# Mutating a nanobody against a Phaeodactylibacter DUF4625 protein

The starting design is a nanobody that sits across the strands of its target, a DUF4625 domain-containing protein from Phaeodactylibacter. Every structure and outcome here comes from a prediction model, and no binding was measured.

Target: MKKWIWALPMASLFLSSCSSRDAQLDVEAPNIKIMSPAPNSLYPTGTALPVDVVFDENLGLHTYFIWLVSLEDNMPYLVDKQHLHTLNLEVSLDFSLDGMAPGPYELLVEADDHDNNKTKATVPVRIE

Starting nanobody: QVQLVESGGGLVQPGGSLRLSCAASGSISSILAIGWYRQAPGEQRESVASMYGYDSTDYADSVKGRFTISRDNAKNTVALQMNSLKPEDTAVYYCHAYQYVRGEFYNYWGQGTQVTVSS

Numbering is sequential along each chain. In the binder's CDR1, Leu32 rests on target Trp67 and Pro76. In CDR2, Tyr52 lies against target Phe65, Trp67 and Lys81, while Asp58 forms a salt bridge with that lysine. Binder Tyr54 covers target Met75 and Tyr77 and makes a backbone-to-backbone hydrogen bond with Pro76.

In CDR3, Tyr98 hydrogen-bonds to target Glu110 and Tyr100 to target Glu106. Binder Tyr100 and Phe105 both lean on target Leu108 and Lys120.

Each round mutates the parent sequence, meaning the best design so far.

## Round 1: A33F, S56D, Y100F, N107D

Q: Say we introduce A33F, S56D, Y100F and N107D. Gain, loss, or no real change in predicted binding?

A: Loss. Binder Phe33 reaches target Phe65 and Trp67, but Phe100 lacks the hydroxyl that bonded to target Glu106. The pose moves, and binder Tyr98 loses its bond to target Glu110. The new aspartates add little contact. Extra packing apparently cannot replace the polar links.

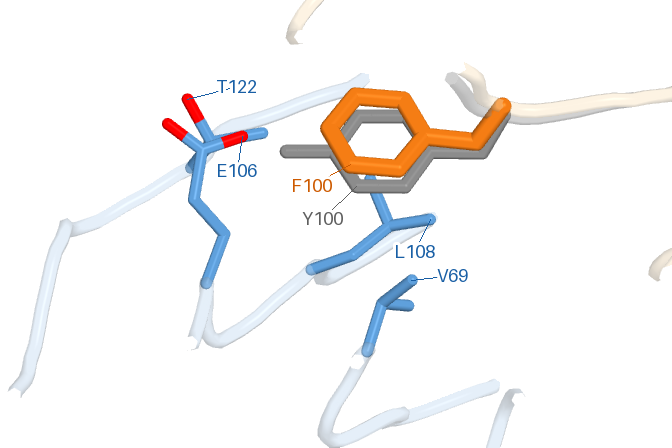
Y100F near target Val69, Glu106 and Leu108, with the old side chain gray, the new one orange and target residues blue. Dashes in these pictures mark polar contacts in a single prediction; a bond that most other predictions lack is treated as absent in the text.

## Round 2: Y98F, Q99R, Y100F, N107D

Q: Does predicted binding rise after Y98F, Q99R, Y100F and N107D?

A: No, it falls sharply, and the model cannot place the binder reliably. Both CDR3 tyrosines lose their hydroxyls, so their rings alone probably cannot satisfy target Glu106 and Glu110.

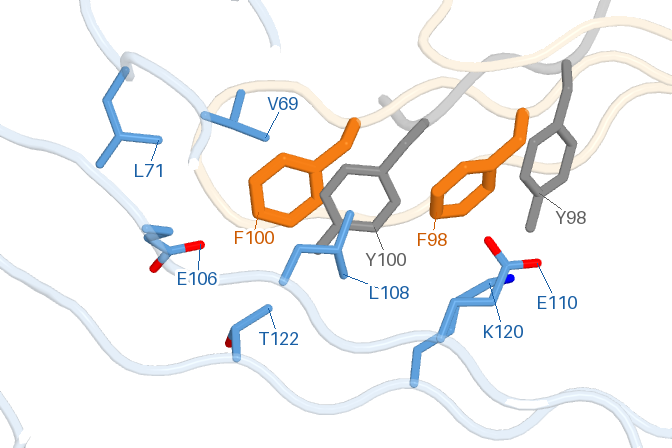
Y98F and Y100F near target Glu106, Leu108 and Glu110.

## Round 3: Y52L, Y100H

Q: Are Y52L and Y100H likely to reinforce the modelled interaction?

A: No, they likely undermine it badly, leaving the pose uncertain. Leucine offers less surface to target Phe65 and Trp67, and the shorter histidine may not reach target Glu106.

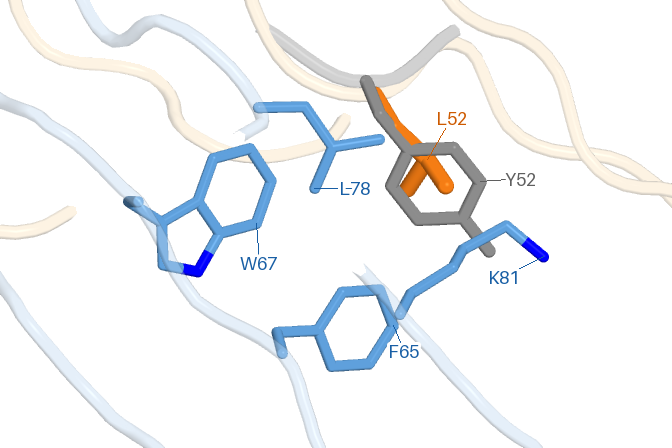
Y52L near target Phe65, Trp67 and Lys81.

## Round 4: Y98D, Y100M

Q: Is the Y98D, Y100M variant a stronger or weaker predicted binder than the parent sequence?

A: Much weaker, with no dependable pose. Binder Asp98 would bring negative charge toward target Glu110, and methionine cannot donate a hydrogen bond to target Glu106.

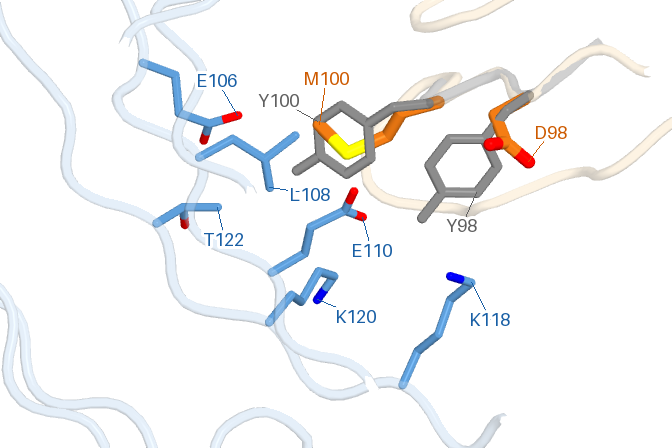
Y98D and Y100M near target Glu106, Leu108 and Glu110.

## Round 5: S30R, Y52I, Y54P, Y100W

Q: Suppose we make S30R, Y52I, Y54P and Y100W. Is a gain, a loss or little change in binding expected?

A: A large loss, without a settled pose. CDR2 gives up the rings that covered target Phe65, Trp67, Met75 and Tyr77. Proline may also disrupt the backbone pairing with target Pro76.

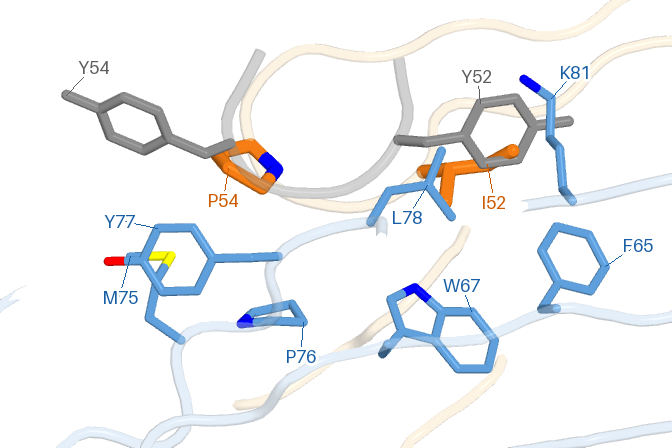
Y52I and Y54P near target Phe65, Trp67, Pro76 and Tyr77.

## Round 6: S29V, Y98N, Y100I, G103E

Q: Does computed binding rise with S29V, Y98N, Y100I and G103E?

A: No, it drops steeply, and the placement is unclear. Binder Asn98 may be too short for target Glu110, and Ile100 has no side-chain donor. The other mutated positions only grazed the target.

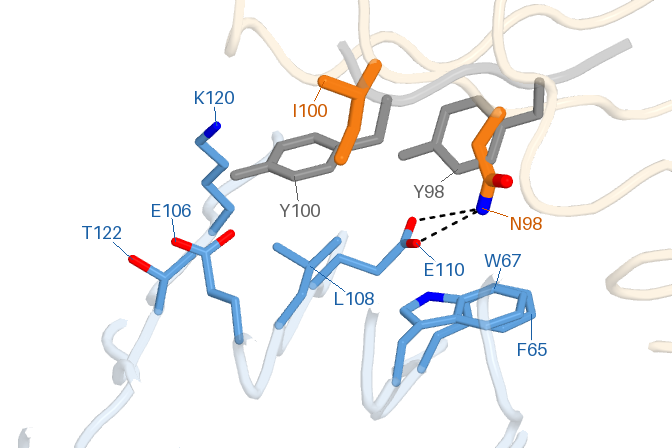
Y98N and Y100I near target Glu106, Leu108 and Glu110.

## Round 7: D58W, Y98R

Q: Should we expect D58W and Y98R to reinforce the interaction?

A: No, they are predicted to weaken it greatly, and no trustworthy pose emerges. Arginine could in principle pair with target Glu110, but tryptophan forfeits the salt bridge to target Lys81.

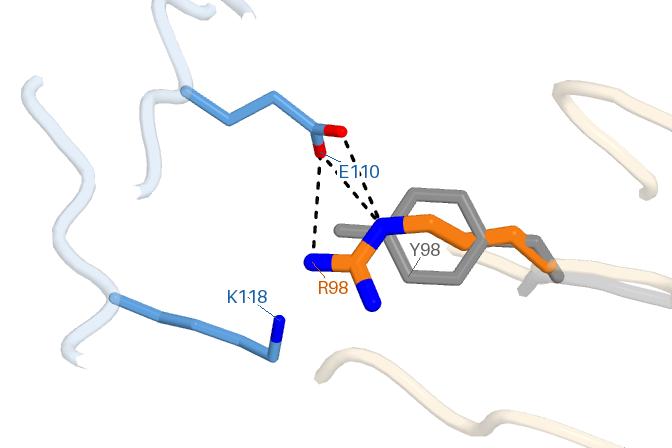
Y98R near target Glu110 and Lys118.

## Round 8: S30Y, Y100V

Q: With S30Y and Y100V, is predicted binding stronger or weaker?

A: Far weaker, with the binder's position in doubt. Valine is probably too short to span target Leu108 and Lys120, and cannot bond to Glu106. Binder Tyr30 adds bulk where serine just brushed target Asn74.

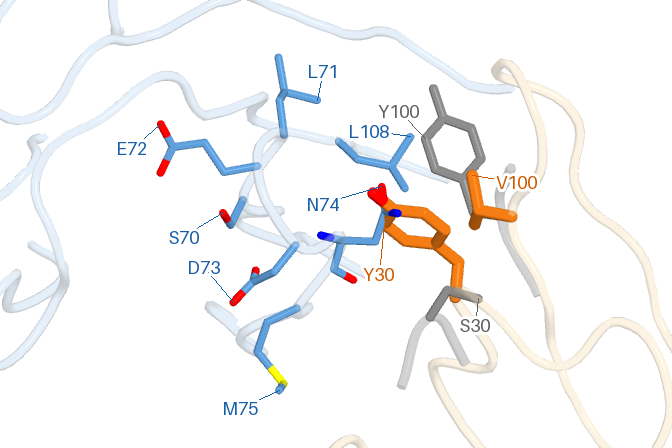
S30Y and Y100V near target Asn74, Met75 and Leu108.

## Round 9: S29V, G53L, Y98K, G103W

Q: Say we engineer in S29V, G53L, Y98K and G103W. Gain, loss, or no real change in modelled binding?

A: A heavy loss, with no convincing pose. Lysine's charge suits target Glu110, but the ring that lay against it is gone. Replacing the binder's glycines may also crowd the interface or strain the loops.

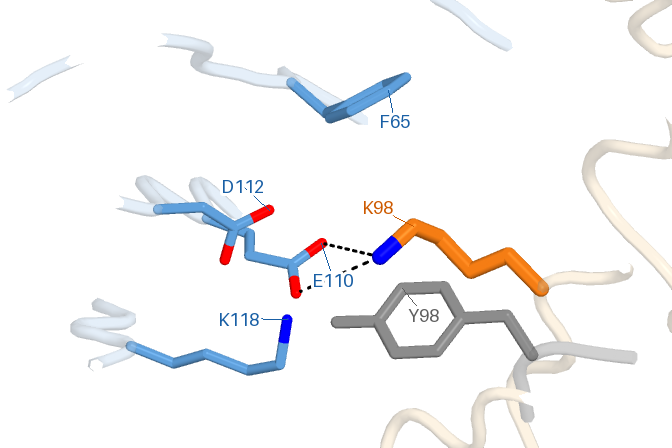
Y98K near target Phe65, Glu110 and Asp112.

## Round 10: S30R, Y52I, Y54P, V101L

Q: Is binding predicted to rise after S30R, Y52I, Y54P and V101L?

A: No, it falls a long way, and the pose is unresolved. Binder Tyr100 stays this time, and Val101 had no lasting contact, so suspicion falls on the mutations shared with round 5.

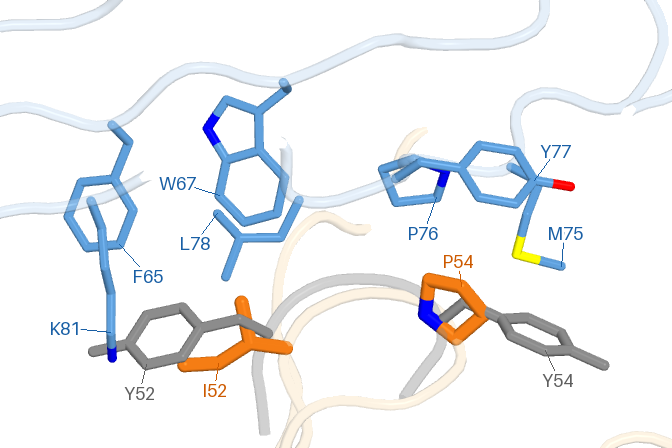
Y52I and Y54P near target Trp67, Met75 and Tyr77.

## Round 11: S30R, A33T, Y98H, Y100W

Q: Are S30R, A33T, Y98H and Y100W likely to reinforce the predicted interaction?

A: Yes, likely reinforced, and this variant becomes the parent sequence. Binder Arg30 lies against target Asn74 and hydrogen-bonds to it, while Thr33 only skims target Trp67. Binder His98 and Trp100 keep the bonds to target Glu110 and Glu106, and the broader tryptophan also reaches target Thr122.

Both new rings carry an NH donor, which plausibly stands in for tyrosine's hydroxyl, though no single mutation can take the credit. Since S30R is tolerated here, the CDR2 mutations look responsible for rounds 5 and 10.

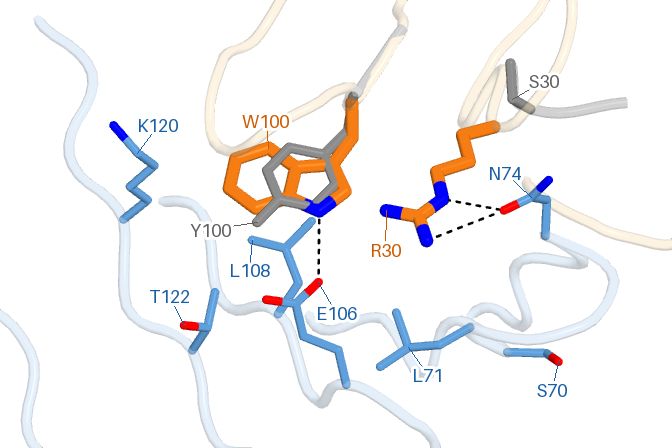
S30R and Y100W near target Asn74, Glu106, Leu108 and Thr122.

## Round 12: R30G, L32Y, D58K, G103S

Q: Is the R30G, L32Y, D58K, G103S variant predicted to bind more strongly or more weakly than the new parent sequence?

A: Much more weakly, with no reliable placement. Binder Gly30 cannot reach target Asn74 as arginine did, and Lys58 would face the like-charged target Lys81. Tyr32 may crowd target Trp67, and Ser103 may disturb the parent sequence's backbone bond to target Lys120.

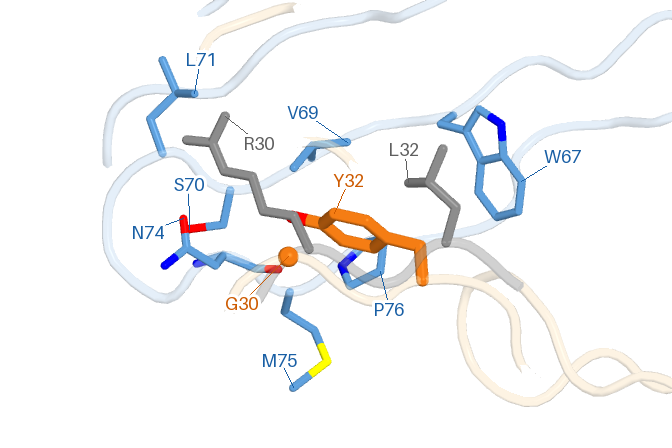
R30G and L32Y near target Trp67, Asn74 and Pro76.

## Round 13: L32P, S56N

Q: Say we try L32P and S56N. Gain, loss, or no real change in computed binding?

A: A large loss, and the model settles on no pose. Binder Ser56 hardly met target Leu78, so the likelier cause is proline, which removes leucine's fit against target Trp67 and Pro76 and constrains CDR1.

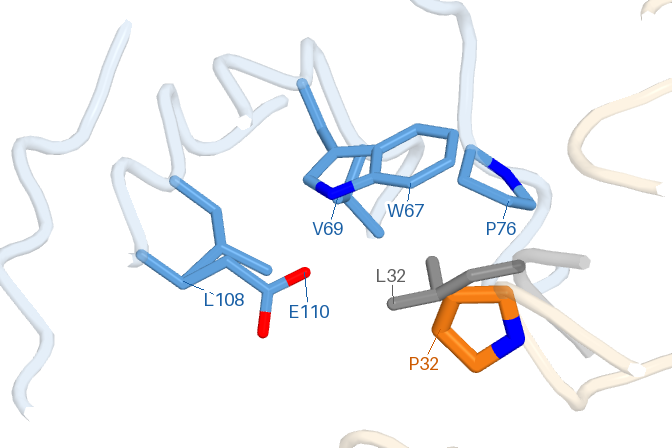
L32P near target Trp67, Val69 and Pro76.

## Round 14: G53I, F105N

Q: Does modelled binding rise after G53I and F105N?

A: No, it falls sharply, leaving the arrangement uncertain. Isoleucine adds branched bulk close to target Trp67 and Pro76, while asparagine removes the ring on target Leu108, Glu110 and Lys120. Either could matter.

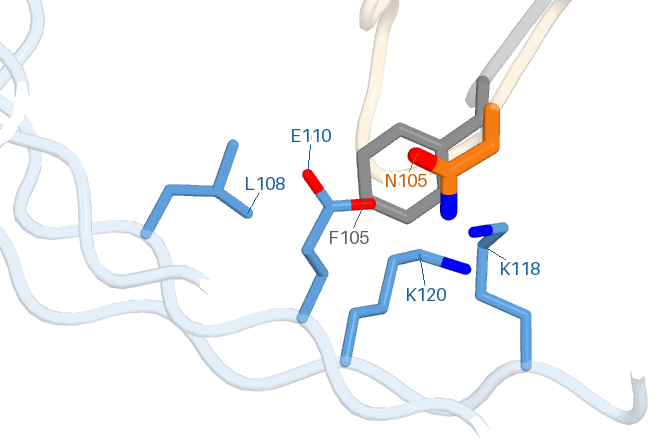
F105N near target Leu108, Glu110 and Lys120.

## Round 15: D58E, F105S

Q: Are D58E and F105S likely to reinforce the computed interaction?

A: Yes, likely reinforced, and both pass into the parent sequence. The longer binder Glu58 keeps the salt bridge to target Lys81, and Ser105 touches target Lys118 in place of phenylalanine's contacts.

Binder Trp100 trades its bond to target Glu106 for one to Glu110, and Arg30 now forms a salt bridge with Glu106. Binder Ser56 settles on target Leu78, while Gly103 loses its backbone bond. The smaller serine may make room for this rearrangement. Phe105 is dispensable here, which points toward G53I in round 14.

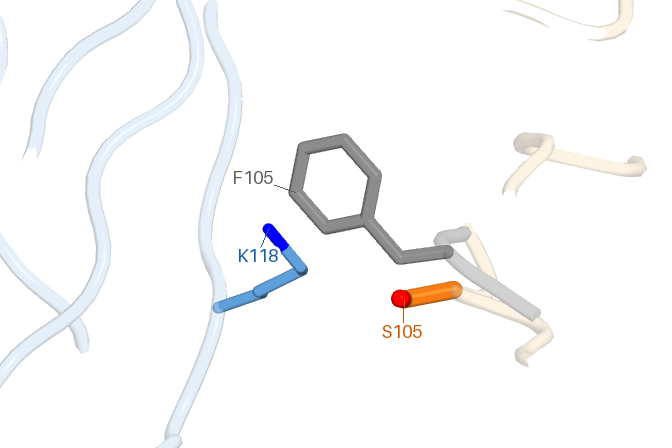
F105S near target Lys118.

## Round 16: S29P, L32F, G53T, Y54A

Q: Do S29P, L32F, G53T and Y54A make a stronger or weaker predicted binder?

A: Weaker. Binder Pro29, Phe32 and Thr53 find target Met75, Val69 and Tyr77 respectively, but Ala54 loses tyrosine's packing and backbone bond. In the altered pose, binder Arg30 leaves target Asn74 and Glu106 for Asp73. The new contacts apparently fail to compensate.

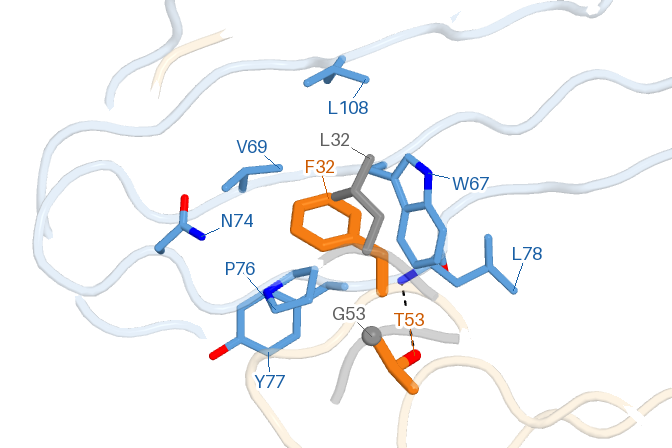
L32F and G53T near target Trp67, Val69, Pro76 and Tyr77.

## Round 17: R30M, Y54F, S56T, S105D

Q: Suppose we introduce R30M, Y54F, S56T and S105D. Gain, loss, or no real change in predicted binding?

A: A large loss. Binder Met30, Phe54 and Thr56 preserve the packing, but methionine drops the polar links to target Asn74 and Glu106, and Phe54 lacks the backbone bond. Binder Asp105 sits near the like-charged target Glu110, which loses its bond to binder Trp100. Polar mismatch is the probable cost.

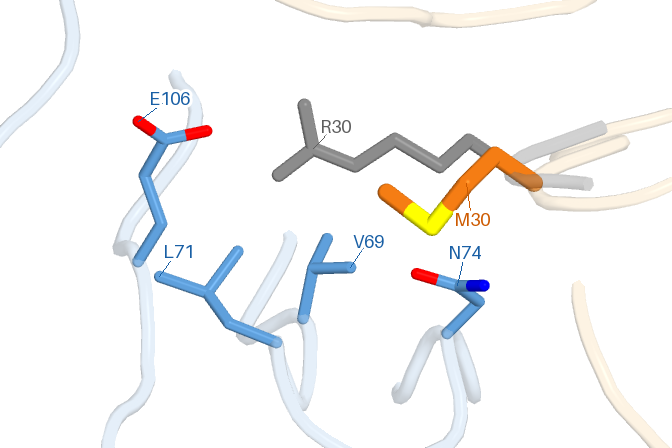
R30M near target Val69, Asn74 and Glu106.

## Round 18: R30N, I31M, G53W, H98Y

Q: Is binding expected to rise after R30N, I31M, G53W and H98Y?

A: No, it is predicted to fall steeply. Binder Trp53 bonds to the backbone of target Pro76, Tyr98 keeps the bond to target Glu110, and Met31 remains peripheral. However, Asn30 cannot form the salt bridge to target Glu106. The pose also moves, perhaps to fit Trp53, pulling binder Tyr52 off target Leu78 and Tyr54 off target Met75.

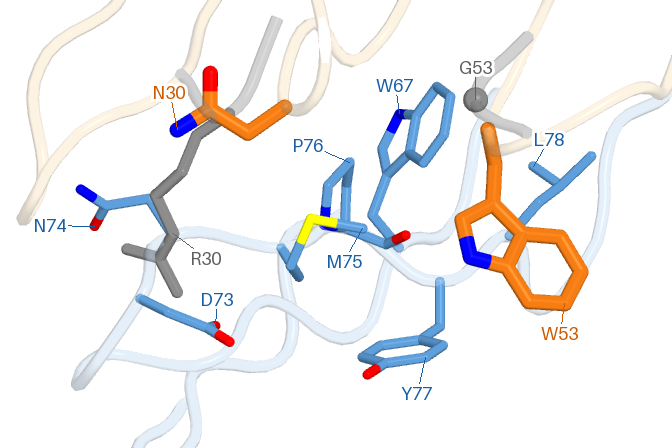
R30N and G53W near target Asn74, Pro76 and Tyr77.

## The resulting design

The best design comes from round 15 and carries S30R, A33T, D58E, Y98H, Y100W and F105S. It is predicted to bind far better than the start, with a confidently modelled interface.

Final nanobody: QVQLVESGGGLVQPGGSLRLSCAASGSISRILTIGWYRQAPGEQRESVASMYGYDSTEYADSVKGRFTISRDNAKNTVALQMNSLKPEDTAVYYCHAHQWVRGESYNYWGQGTQVTVSS

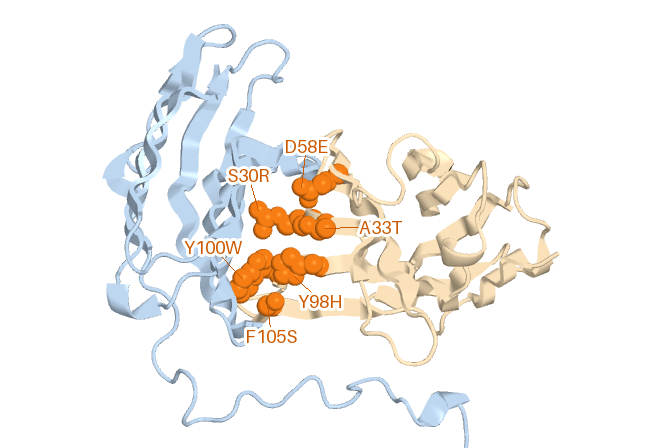
The final complex, with the target pale blue, the binder pale orange and the mutated side chains as orange spheres.

## What this target wants

The predictions favor keeping binder Leu32, Tyr52 and Tyr54 over target Phe65, Trp67 and the Met75 to Leu78 stretch, with glycine at binder position 53. They favor an acid at binder position 58 for target Lys81, and arginine at 30 for target Asn74 and Glu106. In CDR3, they favor rings that donate hydrogen bonds, with His98 and Trp100 meeting target Glu110, and a small, neutral Ser105 beside target Lys118.

They disfavor prolines in the contact loops, bulk at binder position 53, side chains without donors at 98 and 100, and like charges facing target Lys81 or Glu110. Because the mutations always come in groups, each preference is an inference.